Biochemist: The site centers on a phenylalanine, on a helix rich in acidic residues. The target is a response regulatory domain-containing protein: MRKILAVDDDKDILEVLQFILEDSGYQVDTLSDGHQLFECLNNSLPDLILMDIMLNGLDGRDLCKNVKLNIKTHSIPVIMISASHTISDVLKQDCAPDDFLAKPFDINILLNKIQRQFAA

The starting binder is a nanobody, numbered sequentially: QVQLVESGGGSVQAGGSLRLSCAASGVTLSEVVIGWFRQAPGKQREFVAAIARYRGSTYYADSVKGRFTITRDNAKNTMYLQMDSLKPEDTAVYYCNAYYKSSSGRRNTYWGQGTQVTVSS

Structural biologist: That is the target's F19, cradled by the binder's framework and loops. Every structure and outcome here is computed, not measured.

Biochemist: In the first trial, what are the binder changes G to A at position 35 and R to W at position 55 predicted to do to binding?

Structural biologist: Likely diminish it, so the start remains the baseline. In CDR2, W55 cannot keep arginine's salt bridge to target D10. In CDR1, A35 reaches target F19, but binder F47 and A50 lose it.

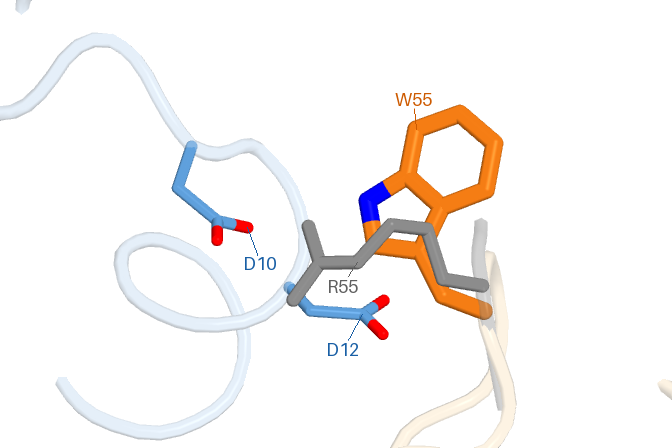
R to W at position 55 near target D10 and D12, with old side chain gray, new orange and target residues blue. Dashes in these pictures mark polar contacts in a single prediction; only those that persist from model to model count as bonds in the text.

Biochemist: Is Y to M at position 99 with R to K at position 107 worth synthesizing for predicted tighter binding?

Structural biologist: Yes, likely worth it; both CDR3 changes enter the baseline. M99 gives up a hydrogen bond to target E22 but adds E15 to its Q18 and F19 contacts. K107 keeps the E22 salt bridge and gains Q18. Flexible methionine may fit the helix better, though neither change is isolated.

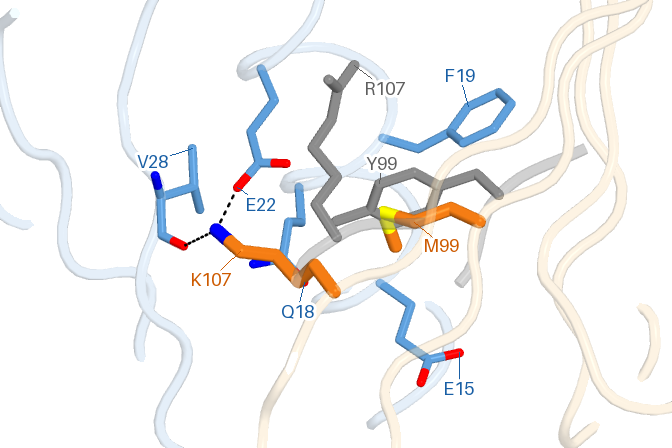
Y to M at position 99 and R to K at position 107, with target E15, Q18, F19 and E22.

Biochemist: Is S to R at position 57 with N to Y at position 97 stronger or weaker than the baseline?

Structural biologist: Predicted to be much weaker. Position 57 trades its hydrogen bond to target D12 for a salt bridge to D10. In CDR3, Y97 touches target F19 as asparagine does, possibly with too much bulk.

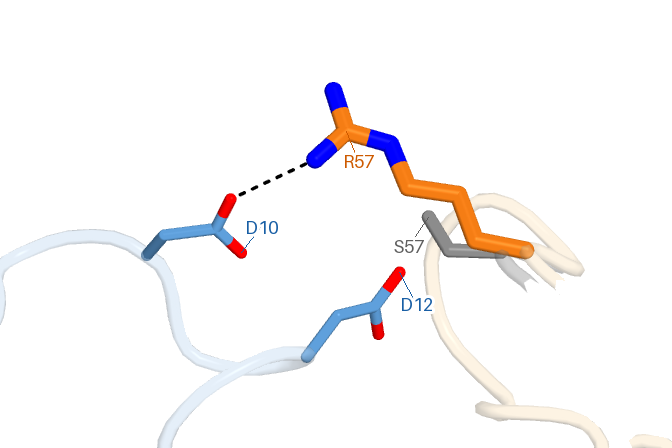
S to R at position 57, with target D10 and D12.

Biochemist: What should Y to N at position 54 and G to D at position 56 do?

Structural biologist: They are expected to diminish binding sharply. No reliable complex emerges, so I can only infer why: the ring lying against target K11, D12 and E15 disappears, and a negative charge arrives beside D12.

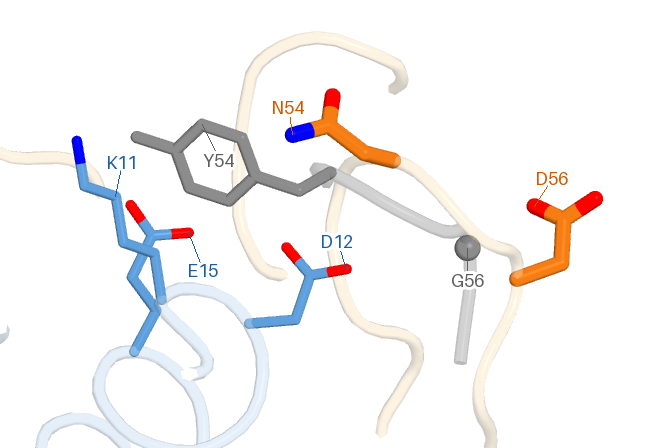
Y to N at position 54 and G to D at position 56, with target K11, D12 and E15.

Biochemist: Would you synthesize R to H at position 53 with N to F at position 97?

Structural biologist: No, it is predicted to bind far worse. H53 replaces a salt bridge to target E15 with hydrogen bonds. F97 still meets target F19, but binder V33, F47 and A50 lose it, suggesting crowding.

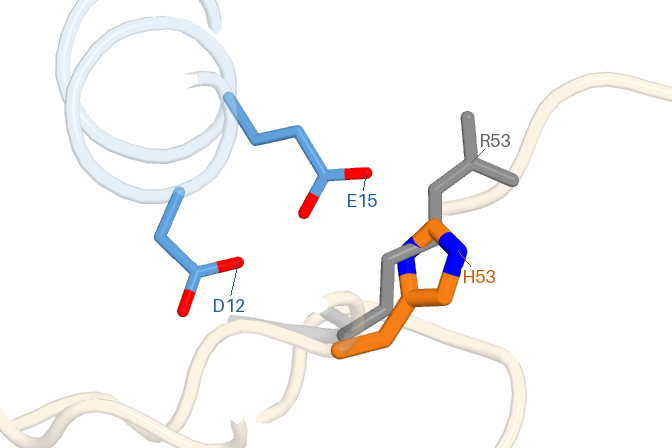
R to H at position 53, with target D12 and E15.

Biochemist: Stronger or weaker with V to I at position 33 and Y to F at position 59?

Structural biologist: Predicted stronger, and both carry forward. I33 adds target V16 to its E15 and F19 contacts, while F59 extends from V16 to D12 and I13. Both become more hydrophobic, which plausibly suits this nonpolar patch.

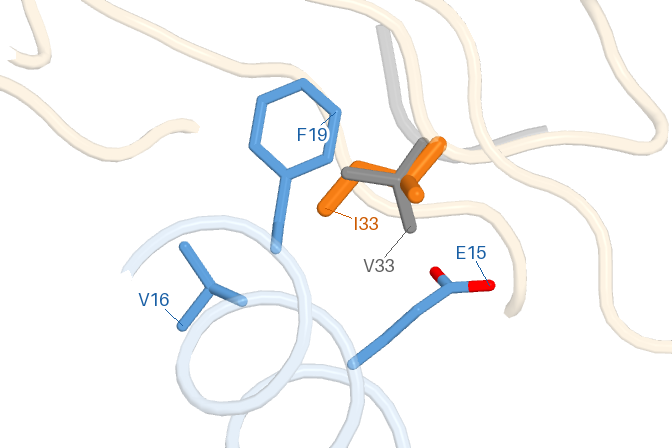
V to I at position 33, with target E15, V16 and F19.

Biochemist: What is the likely effect of S to N at position 57 and F to Y at position 59?

Structural biologist: Diminished binding is predicted. Serine hydrogen-bonds to target D12, whereas asparagine only grazes it. Y59 keeps target I13 and V16 but loses D12, as does binder G56.

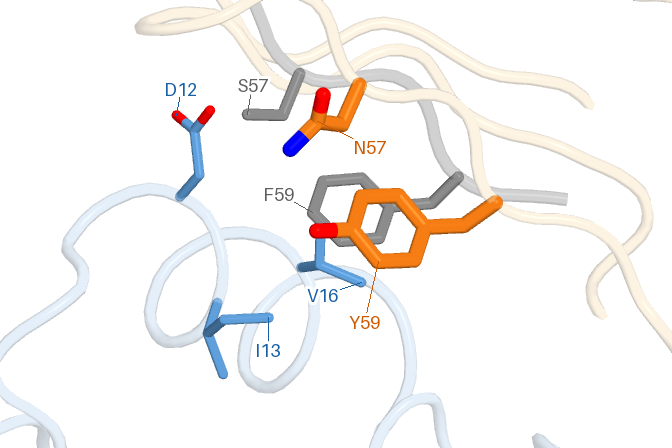
S to N at position 57 and F to Y at position 59, with target D12, I13 and V16.

Biochemist: Is Y to L at position 54 with S to A at position 57 worth making?

Structural biologist: No, it is expected to bind much worse. L54 keeps the backbone hydrogen bond to target D12 but leaves K11. A57, lacking a hydroxyl, loses its D12 hydrogen bonds, and a new salt bridge from binder R55 to D12 apparently cannot compensate.

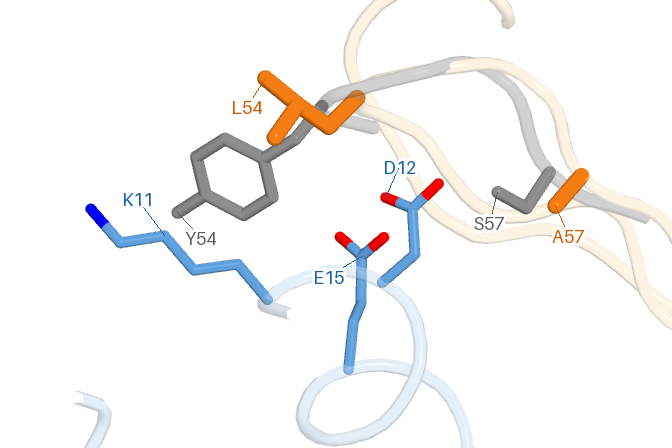
Y to L at position 54 and S to A at position 57, with target K11, D12 and E15.

Biochemist: How does I to F at position 33 with N to R at position 97 compare with the baseline?

Structural biologist: Far weaker in the prediction. F33 touches the same target residues as isoleucine, and R97 even adds a hydrogen bond to the backbone of target F19. The contacts don't explain the drop.

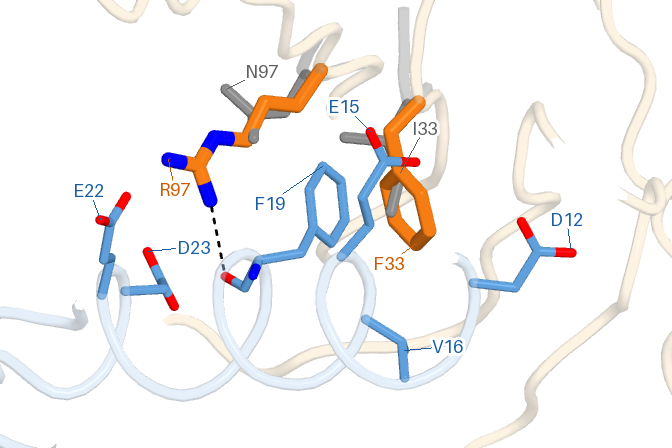
I to F at position 33 and N to R at position 97, with target E15, V16 and F19.

Biochemist: What are I to T at position 33 and G to E at position 35 likely to do?

Structural biologist: They are predicted to diminish binding greatly. T33 swaps nonpolar packing for a hydrogen bond to target E15. E35 puts a charge against target F19, probably a costly setting for it, and binder F47 and A50 lose that ring.

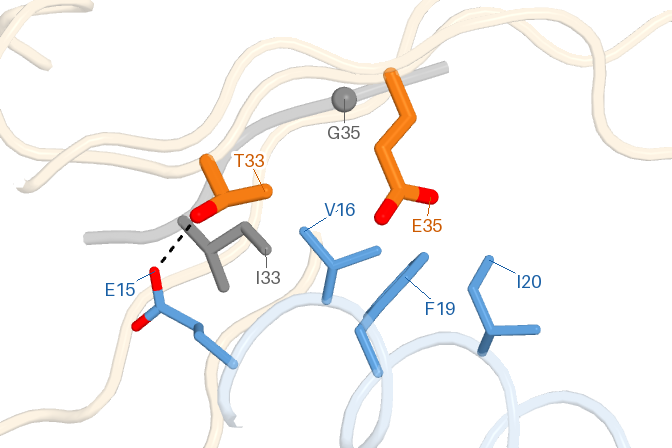
I to T at position 33 and G to E at position 35, with target E15, V16 and F19.

Biochemist: Does G to V at position 35 with F to Y at position 59 merit synthesis?

Structural biologist: No, it is predicted to bind worse. V35 reaches target F19 and I20, but the binder shifts and its F37 and F47 come off F19. Y59 again loses target D12. Glycine may leave room that the ring needs.

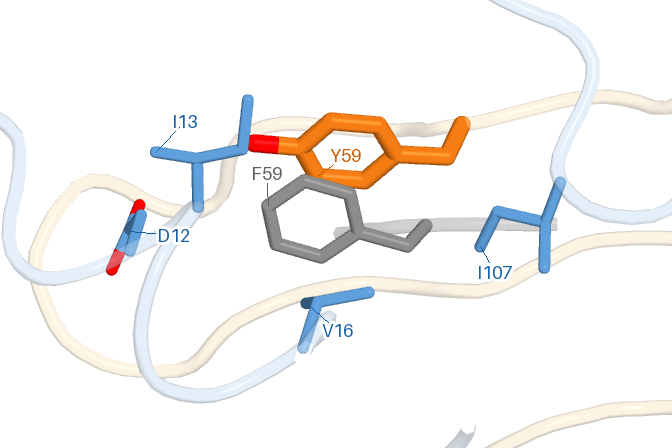
F to Y at position 59, with target D12, I13 and V16.

Biochemist: Stronger or weaker with A to V at position 52 and R to E at position 55?

Structural biologist: Predicted to be much weaker, with no dependable placement on the target. Valine adds bulk where alanine rests against target D12, and glutamate would presumably repel D10, arginine's salt-bridge partner.

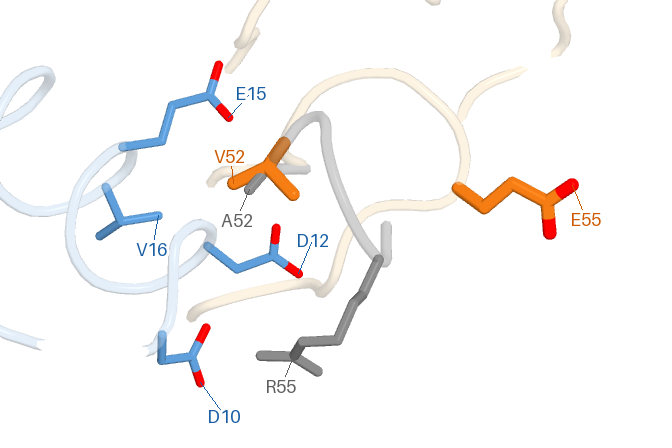
A to V at position 52 and R to E at position 55, with target D10 and D12.

Biochemist: What do you expect from I to V at position 34 and R to S at position 53?

Structural biologist: They are predicted to enhance binding, and both join the baseline. S53 replaces the salt bridge to target E15 with a hydrogen bond, keeping the backbone one, and binder Y54 regains E15. Position 34 only brushes target F19 either way. Smaller side chains may let the loops settle.

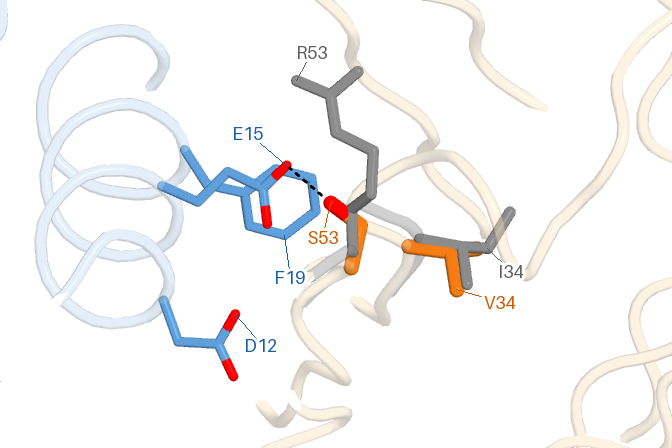
I to V at position 34 and R to S at position 53, with target D12, E15 and F19.

Biochemist: Is R to P at position 55 with N to P at position 97 worth synthesizing?

Structural biologist: No, it is expected to bind worse. P97 still touches target F19, but P55, lacking both charge and backbone NH, loses target D10 and D12. Binder Y54 also lets go of K11 and D12.

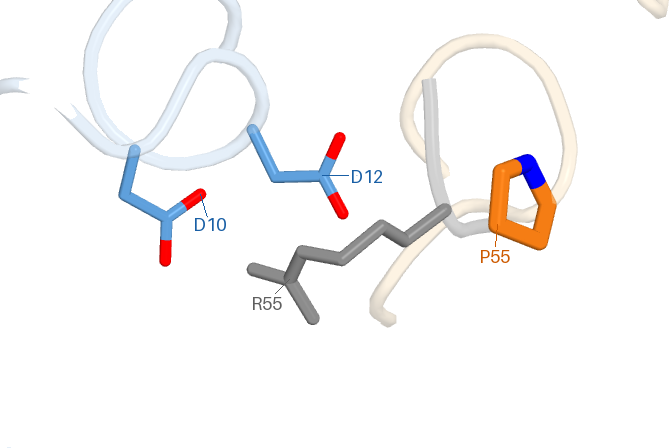
R to P at position 55, with target D10 and D12.

Biochemist: Where does I to A at position 33 with F to V at position 59 stand against the baseline?

Structural biologist: Its computed binding is far weaker. A33 no longer reaches target V16, and V59 keeps only V16, losing D12 and I13. Both seem too short to cover the patch.

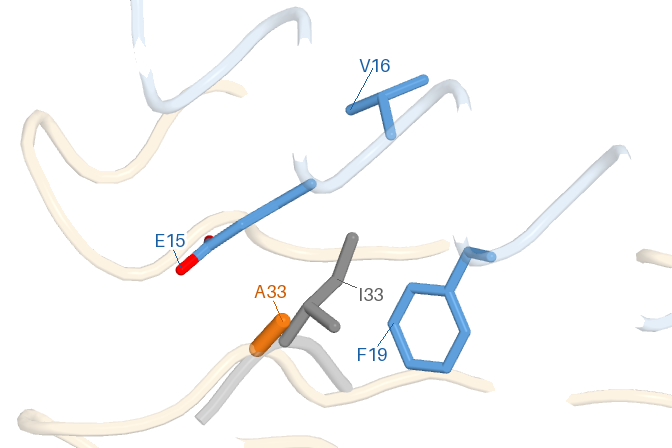
I to A at position 33, with target E15, V16 and F19.

Biochemist: What are Y to R at position 54 and M to Y at position 99 likely to do?

Structural biologist: They are expected to diminish binding substantially. Y99 adds target E22 to methionine's contacts, but R54 leaves K11 and E15, and the backbone hydrogen bonds from positions 54 to 56 to target D12 vanish.

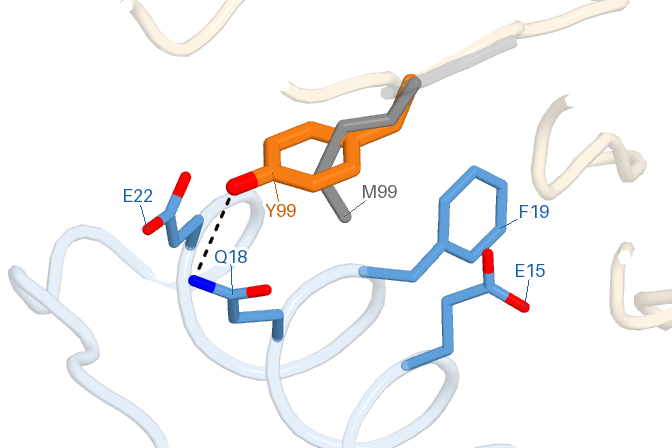
M to Y at position 99, with target E15, Q18, F19 and E22.

Biochemist: Which design comes out best?

Structural biologist: The one carrying I33, V34, S53, F59, M99 and K107. It is predicted to bind far better than the start, with a confidently modelled interface: QVQLVESGGGSVQAGGSLRLSCAASGVTLSEVIVGWFRQAPGKQREFVAAIASYRGSTFYADSVKGRFTITRDNAKNTMYLQMDSLKPEDTAVYYCNAMYKSSSGRKNTYWGQGTQVTVSS

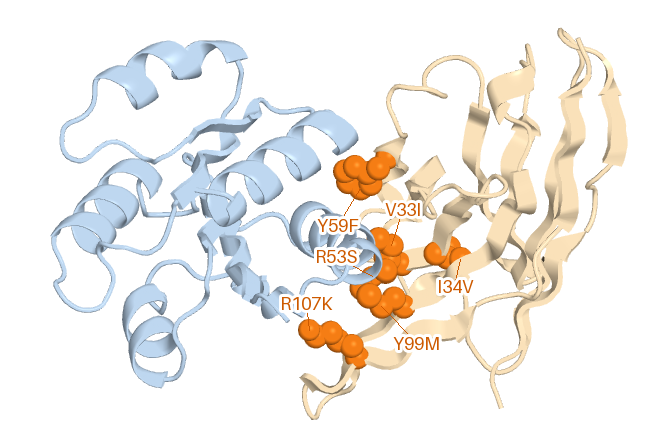
The final complex, target pale blue and binder pale orange, with changed side chains as orange spheres.

Biochemist: So what does this target want?

Structural biologist: The predictions favor nonpolar cover for target I13, V16 and F19, from binder I33, F37, F47, A50, F59 and M99, with G35 and N97 left compact. Target D12 and E15 suit a hydrogen-bonding CDR2 with small S53, G56 and S57 and aromatic Y54. Positive R55, K107 and R45 pair with target D10, E22 and D23.

Changes come in pairs, so individual credit is uncertain. Still, the predictions argue against bulk beside target F19, acidic residues near D10 and D12, and shortening binder positions 33 and 59.